# Fitting a nanobody to a Paraburkholderia tropica response regulator

The site on this response regulator from Paraburkholderia tropica poses a problem of mixed chemistry. Leucines and alanines from helices and strands lie among aspartates, a glutamate and a lysine, so a nanobody has to cover hydrocarbon while accommodating the charges around it. Every structure and binding verdict here comes from computation, with nothing measured.

Target sequence: MPRVLVVDDLAAARQAIVALLALEGFDVRAAASGPEAVDLVREWPPHVVVLDVTMPEHDGFAVAAVLRGLRSTAEAVIVATTGYDIDELKAKGPLENFDALFLKGEDGALLTTLIRTAIVQKGEAA

Starting nanobody: QVQLVESGGGLVQPGGSLRLSCAASGFTISTYLMGWYRQAPGKQRELVARFLLGGPAKYADSVKGRFTISGDNAKNTVYLQMNSLKPEDTAVYYCNAINLLLLDAGGGFDYWGQGTQVTVSS

Structure prediction before any mutation:
């Protein structure tokens, strides 16, 4: 059962994603901030991190970079979630630390598909 | 390299139909979020429809029930079937491809075609 950490400071979005992924058979935990996420992954290394890049108090791009520097999450699939359109997203920061992109407002089944596909592709590329 | 080539635009009367095509090369459409956007004179470009092939499609409210996005993986082509066309649908229609699986983006992940003009004359 893949372990998925959901990082989103907006409680409604966080809860919706957790519920979706739990129904799909993932072992899901959540963090409301970057610092909370970093603390959690030390003792519970996730296979997947679903990370909101629009958090106002923490730069999700910076959080992804930190996670890539930690042994517990260096090889994790990191999915960026965003409410930005693509042009806005490009202006906010580099996408190099992410494996996949989920646009908020899309059907939740797309997120599940992205996670499963990204796990396979990352294993093949490694 | 990645290319998107739109075709099928033209002049049509209100109530008419058109089918736009977007032929893709350099990637497989089944792995990209494929979409159609449009830009009318003096307006910002807006989403019309998008989907991952085989999944549910998202439509702008103004076209829901009238437009259908679809794809043919064998032809690597995405379509927009536009029925019950209105003057308000007059715009340049652009095909868009987003590689949501950034693992092998190869320097880019967001691609656009050159656009095809659709004109619905009153």
């Amino acid at each position: 059962m893949p372990r998925v950490l959901v990082v989103d400071d907006l409680a409604a979005a966080r809860q919706a994603i957790v519920a979706l992924l739990a129904l799909e058979g993932f072992d899901v935990r959540a963090a409301a901030s970057g610092p909370e996420a970093v603390d959690l992954v030390r003792e519970w290394p996730p296979h997947v991190v679903v990370l909101d890049v629009t958090m106002p108090e923490h730069d999700g791009f910076a959080v992804a970079a930190v996670l890539r520097g930690l042994r517990s999450t260096a090889e994790a699939v990191i999915v960026a979630t965003t409410g930005y359109d693509i042009d806005e997203l490009k202006a906010k920061g580099p996408l190099e630390n992410f494996d996949a992109l989920f646009l908020k407002g899309e059907d939740g089944a797309l997120l599940t598909t992205l996670i499963r596909t990204a796990i396979v592709q990352k294993g093949e590329a490694a | 390299q990645v290319q998107l080539v739109e075709s099928g635009g033209g002049l049509v009367q209100p109530g008419g139909s058109l089918r736009l095509s977007c032929a893709a090369s350099g990637f497989t459409i089944s792995t990209y979020l494929m979409g159609w956007y449009r830009q009318a004179p003096g307006k910002q470009r807006e989403l019309v429809a998008r989907f991952l092939l085989g999944g549910p499609a998202k439509y702008a409210d103004s076209v829901k029930g009238r437009f259908t996005i679809s794809g043919d993986n064998a032809k690597n082509t995405v379509y927009l079937q536009m029925n019950s066309l209105k003057p308000e649908d007059t715009a340049v229609y652009y095909c868009n491809a987003i590689n949501l699986l950034l693992l092998d983006a190869g320097g880019g992940f967001d691609y656009w075609g050159q656009g095809t003009q659709v004109t619905v004359s009153s």

Residues are numbered sequentially along each chain, without an antibody numbering scheme.

## 1. G55Y and L103R

The binder's Gly55, in CDR2, makes no steady contact, while its Leu103, in CDR3, lies against target Asp99, Gln121 and Lys122. Together, G55Y and L103R are predicted to strengthen binding, and this variant becomes the current lead.

Tyr55 reaches a target helix, resting on Ala109 and hydrogen-bonding to Thr113. Arg103 forms a salt bridge with target Asp99, though it also approaches the like charges of Arg68 and Lys122. Either swap could account for the gain.

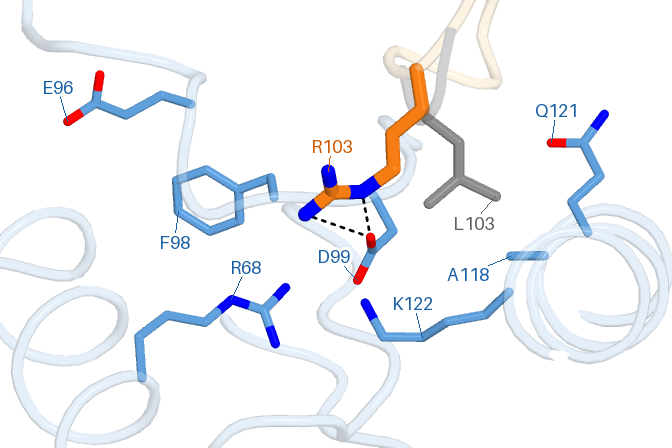
L103R beside target Arg68, Asp99, Gln121 and Lys122, with the old side chain gray, the new one orange and target residues blue. Only one of the repeated predictions is pictured each time, with dashes for its possible hydrogen bonds; the description keeps to bonds found in a majority of the models.

## 2. L102E

The binder's Leu102 sits against the target stretch from Phe98 to Leu101, with a backbone hydrogen bond to Asp99. The model estimates that L102E greatly diminishes binding.

No reliable pose emerges. Partly burying a carboxylate beside target Asp99 would plausibly incur both desolvation and repulsion.

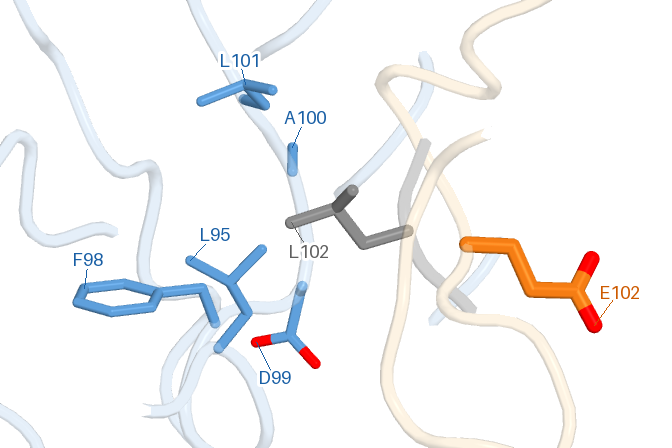
L102E with target Leu95, Phe98, Asp99, Ala100 and Leu101.

## 3. F109W and D110E

In CDR3, Phe109 covers target Ile86, Lys90 and Leu95, while Asp110 touches Ile86 and pairs with Lys90 near the like-charged Asp87. The F109W/D110E variant is predicted to perform on par with the current lead and is not kept.

Trp109 covers the same residues and Glu110 preserves the salt bridge, suggesting that conserved chemistry is enough here. Elsewhere, the binder's Lys58 gains a salt bridge to target Asp85, while its Arg50 loses one to Glu106 and Tyr55 loses its helix contacts.

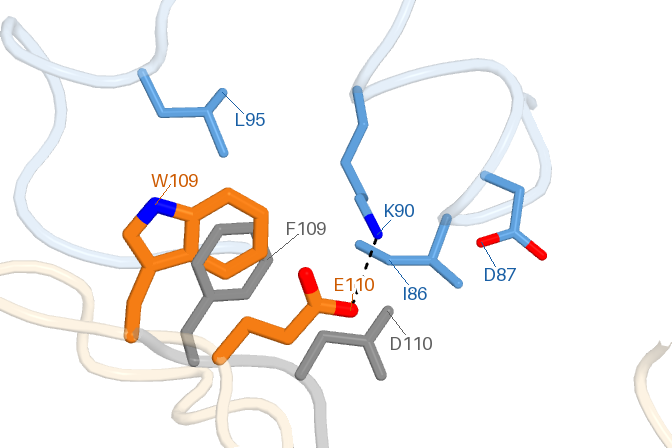
F109W and D110E with target Ile86, Asp87, Lys90 and Leu95.

## 4. L100W and L102R

The binder's Leu100 makes a backbone hydrogen bond with target Leu101 and nestles against that residue, Leu110 and Leu114. Its Leu102 lies along target Phe98 to Leu101. Combining L100W and L102R weakens predicted binding severely.

The model cannot place this variant with confidence. The indole may be too bulky, the arginine's charge too costly to bury, or both.

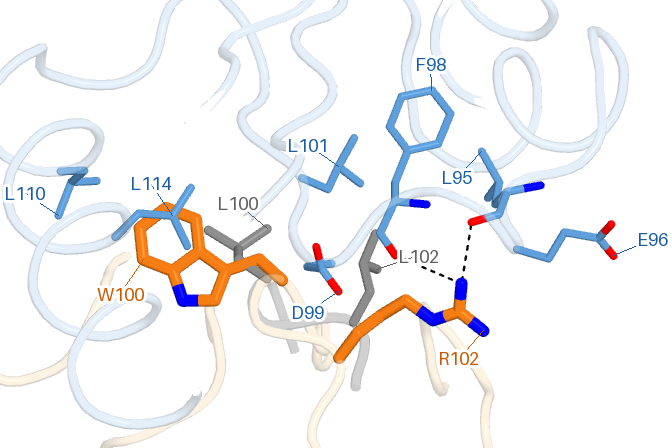
L100W and L102R with target Phe98, Asp99, Leu101, Leu110 and Leu114.

## 5. Y55M

The binder's Tyr55 touches target Ala109 and hydrogen-bonds to Thr113. The model finds that Y55M leaves binding essentially unchanged, so tyrosine stays.

Met55 gives up the hydrogen bond but contacts target Ala109 and Leu110, and the binder's Asp104 gains a hydrogen bond to Gln121. Nonpolar coverage of this helix may serve about as well as the bond to Thr113.

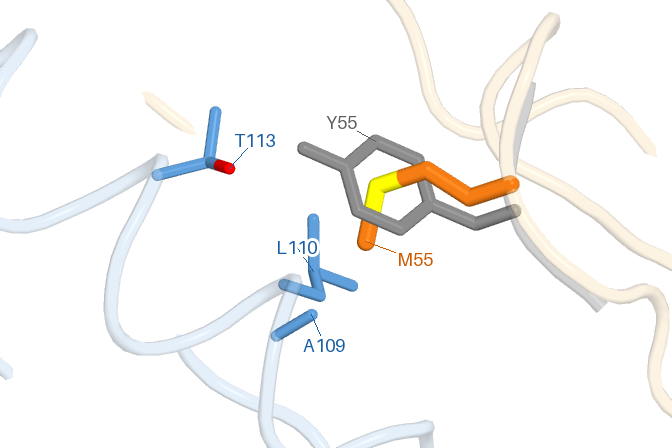
Y55M with target Ala109, Leu110 and Thr113.

## 6. L33H and L101R

Leu33, in CDR1, only grazes target Leu103 and Glu106, whereas the binder's Leu101 lies along target Leu114, Thr117 and Ala118. The L33H/L101R variant is predicted to perform worse than the current lead and is dropped.

His33 gains a hydrogen bond to target Glu106, but Arg101 retains only Thr117, and the binder's Leu100 loses target Leu110. Reduced hydrophobic packing is a likely cause, although neither swap is tested alone.

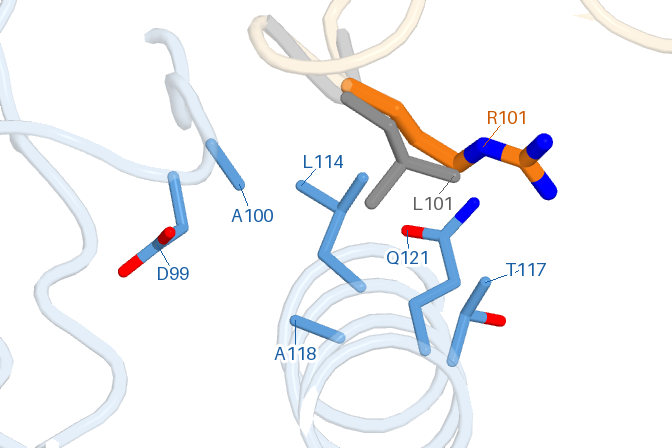
L101R with target Leu114, Thr117, Ala118 and Gln121.

## 7. R103G

The binder's Arg103 pairs with target Asp99, close to Arg68 and Lys122. R103G leaves predicted binding as it is and is not adopted.

Gly103 makes just a backbone hydrogen bond with Asp99. The salt bridge therefore seems to be worth little overall, perhaps because the neighboring positive charges offset it.

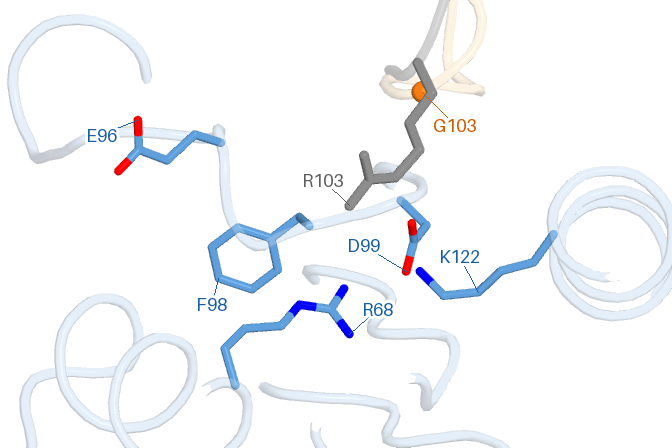
R103G with target Arg68, Asp99 and Lys122.

## 8. I98M

Ile98, in CDR3, rests against target Ile86. The model estimates no real change in binding from I98M, and isoleucine remains.

Met98 extends to target Leu103 as well, while the binder's Tyr37 and Phe109 pick up target Ile86 and Leu101, respectively. Either hydrophobic side chain appears adequate, and the added contacts bring no evident benefit.

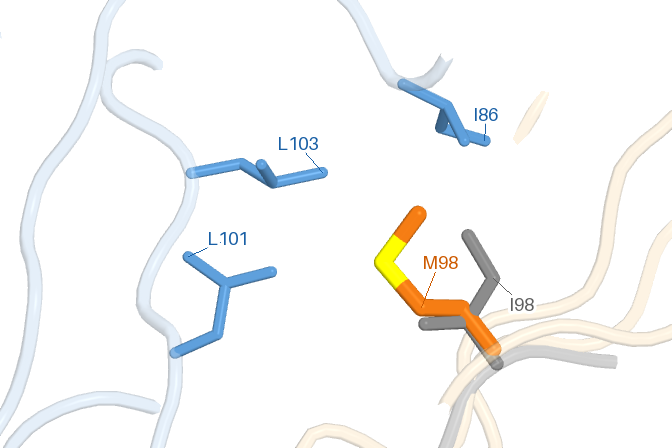
I98M with target Ile86, Leu101 and Leu103.

## 9. R103S

R103S replaces the binder arginine that bridges to target Asp99. This variant is predicted to match the current lead, which stands.

Like glycine, Ser103 hydrogen-bonds to Asp99 through the backbone. Losing the attraction and the nearby repulsions together may again amount to an even trade.

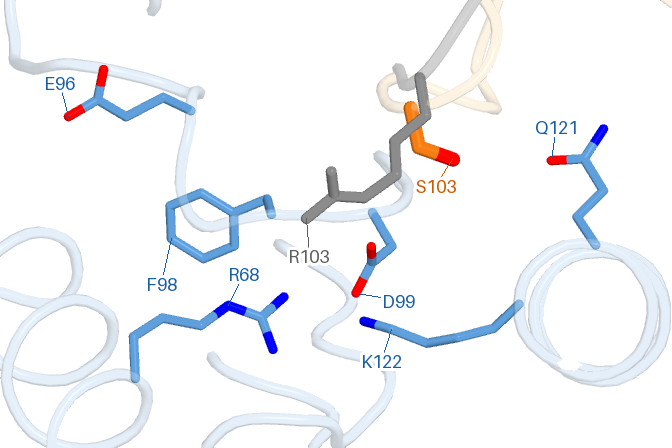
R103S with target Arg68, Asp99, Gln121 and Lys122.

## 10. L101F

The binder's Leu101 lies on the helical surface formed by target Leu114, Thr117 and Ala118. L101F leaves modelled binding about the same and is not carried forward.

Phe101 keeps those contacts and reaches target Gln121. The surface seems to have room for a ring, though leucine already covers it adequately.

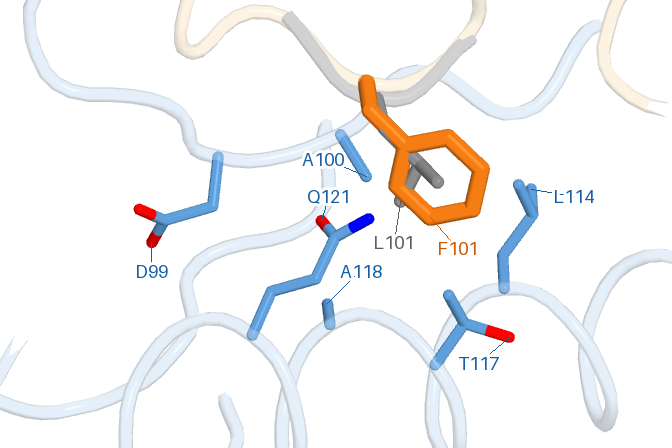
L101F with target Leu114, Thr117, Ala118 and Gln121.

## 11. R103Q

R103Q puts a neutral amide where the binder's Arg103 meets target Asp99. By the model's estimate binding does not change, so arginine stays.

Gln103 only brushes target Asp99 and Gln121. That so little contact suffices suggests the current lead depends little on this side chain.

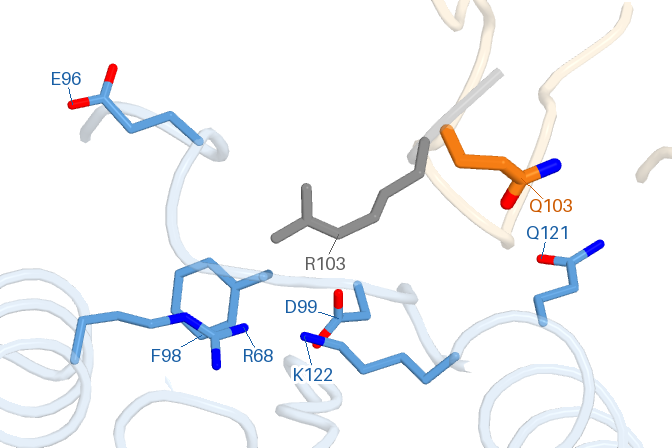
R103Q with target Arg68, Asp99, Gln121 and Lys122.

## 12. L100Y

The binder's Leu100 contacts target Leu101, Leu110 and Leu114. The L100Y variant is predicted to perform level with the current lead and is set aside.

Tyr100 preserves the backbone hydrogen bond to target Leu101, but its packing narrows to Leu114. The binder's Leu101 loses target Leu114, while its Phe109 gains target Leu101. The loop appears to absorb the ring by redistributing contacts.

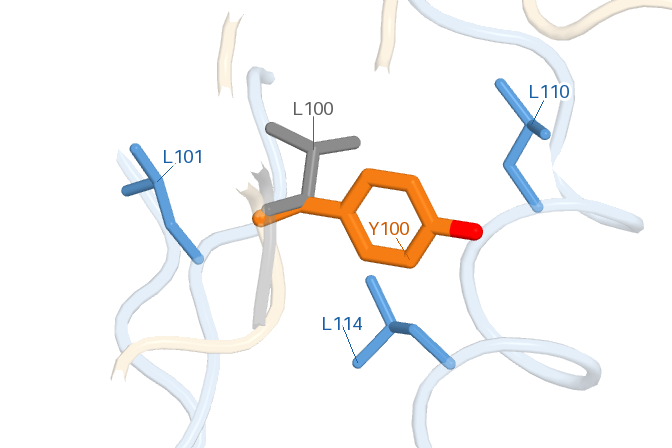
L100Y with target Leu101, Leu110 and Leu114.

## 13. Y55N and R103L

The binder's Tyr55 engages target Ala109 and Thr113, and its Arg103 pairs with Asp99. Together, Y55N and R103L are predicted to weaken binding, and both are discarded.

Asn55 scarcely reaches target Ala109 and Leu110. The restored Leu103 touches target Asp99 and Gln121 and makes a backbone hydrogen bond with Asp99. Since position 103 has tolerated several replacements, lost helix coverage at 55 is the likelier cause, though this pair cannot establish it.

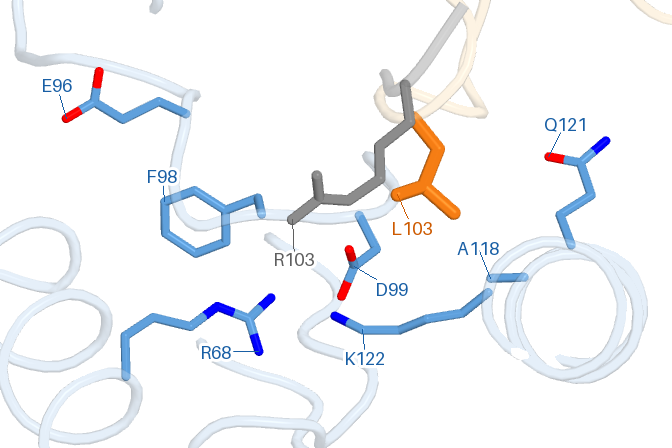
R103L with target Arg68, Asp99, Gln121 and Lys122.

## 14. P56K and L100F

Pro56, in CDR2, leans on target Asp107, and the binder's Leu100 sits among target Leu101, Leu110 and Leu114. The model estimates that P56K with L100F makes little difference to binding, and neither is kept.

Lys56 makes a hydrogen bond with Asp107 involving the backbone, without forming a salt bridge. Phe100 retains target Leu110, Leu114 and the backbone bond to Leu101. As with tyrosine, a single ring seems to fit without obvious advantage.

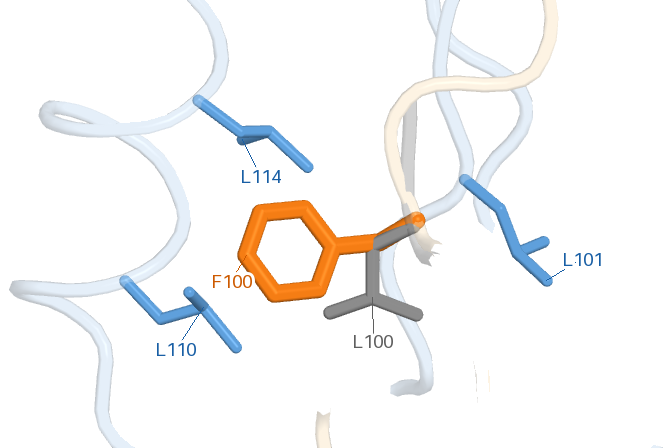
L100F with target Leu101, Leu110 and Leu114.

## 15. L52Y

Leu52, in CDR2, contacts target Leu110. The L52Y variant is predicted to outperform the current lead and takes its place.

Tyr52 meets the same leucine. The binder's Leu33 now settles against target Leu103, while its Leu100 loses target Leu110. The broader ring may cover Leu110 more effectively, but the contacts alone do not explain the gain.

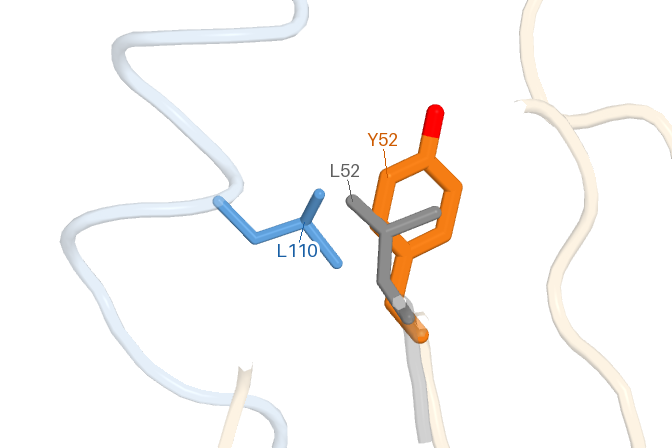
L52Y with target Leu110.

## 16. L102M

In the current lead, the binder's Leu102 touches target Leu95 and the stretch from Phe98 to Leu101. L102M leaves predicted binding as it is, and leucine is retained.

Met102 keeps target Leu95, Ala100 and Leu101, along with the backbone hydrogen bond to Asp99. Set beside the glutamate result, this suggests that nonpolar character matters more here than exact shape.

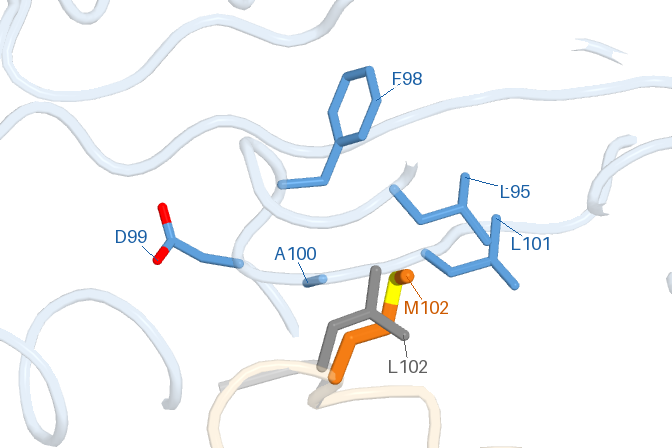
L102M with target Leu95, Phe98, Asp99, Ala100 and Leu101.

## 17. R103N

With Tyr52 in place, the binder's Arg103 only skims target Asp99, Gln121, Lys122 and Ala125. The model estimates that R103N boosts binding, and this variant becomes the current lead.

Asn103 hydrogen-bonds to target Gln121. The binder's Phe109 gains target Leu101, while its Leu102 loses the backbone bond to Asp99. The short amide may be well placed to meet Gln121, unlike the longer glutamine, although that was tried on an earlier lead.

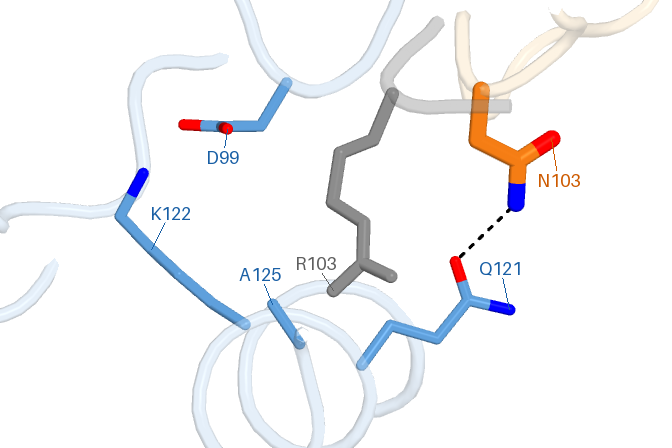
R103N with target Asp99, Gln121, Lys122 and Ala125.

## 18. L100F and D110N

The binder's Leu100 contacts target Leu101 and Leu114, while its Asp110 touches Ile86 and forms a salt bridge with Lys90. The L100F/D110N variant is predicted to perform far worse than the current lead and is rejected.

Phe100 keeps its backbone bond and contacts target Leu110 and Leu114. Asn110 hydrogen-bonds to target Asp87, but the Lys90 bridge disappears, as does one between the binder's framework Arg45 and Asp87. Because Phe100 was tolerated in an earlier pairing, the lost charge is the stronger suspect, though no variant isolates it.

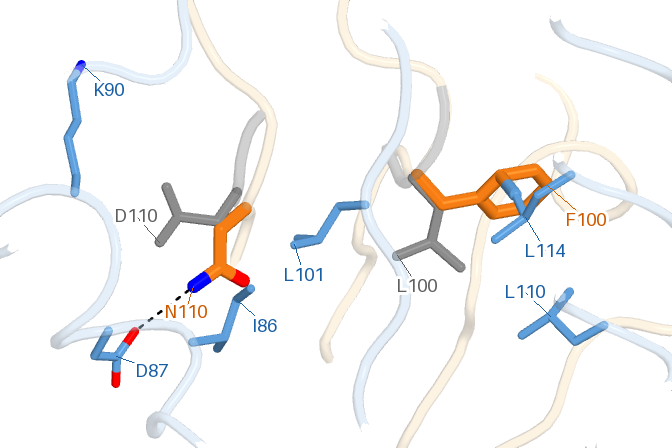
L100F and D110N with target Ile86, Asp87, Lys90, Leu101, Leu110 and Leu114.

## What this target wants

The best design is variant 17, which carries L52Y, G55Y and L103N relative to the start. It is predicted to bind far better than the starting nanobody, through a confidently modelled interface.

Final nanobody: QVQLVESGGGLVQPGGSLRLSCAASGFTISTYLMGWYRQAPGKQRELVARFYLGYPAKYADSVKGRFTISGDNAKNTVYLQMNSLKPEDTAVYYCNAINLLLNDAGGGFDYWGQGTQVTVSS

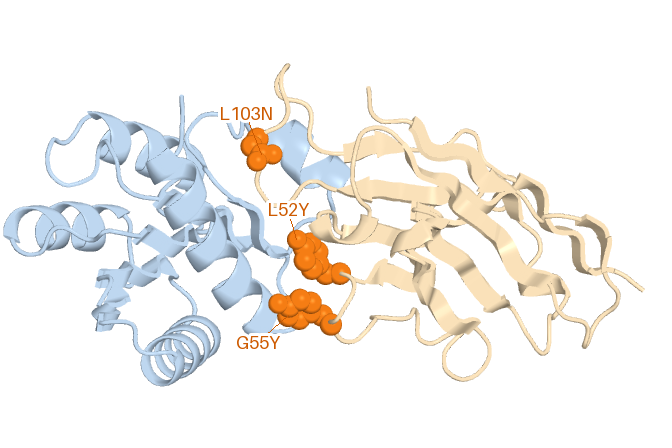
The final complex, with the target pale blue, the binder pale orange and side chains that differ from the start as orange spheres.

The predictions favor a hydrophobic CDR3. Binder positions 100 to 102 span target Leu95, the Leu101 strand and the Leu114 helix, with a backbone hydrogen bond from position 100. Leucine suits all three, and single rings at 100 or 101 and methionine at 102 are tolerated. Binder position 98 suits isoleucine or methionine, and 109 an aromatic ring, both against target Ile86.

In CDR2, the predictions favor tyrosine at 52 over target Leu110, and tyrosine or methionine at 55 along the same helix. Among the polar contacts, they favor asparagine at binder position 103 facing target Gln121, and probably a carboxylate at 110 facing Lys90. The binder's Arg45 and Arg50 complete the rim by pairing with target Asp87 and Glu106.

The clearest thing to avoid is an acidic side chain at binder position 102. On the weaker evidence of paired swaps, the predictions also disfavor arginine at 101 or 102, tryptophan at 100, a small polar residue at 55 and loss of the charge at 110.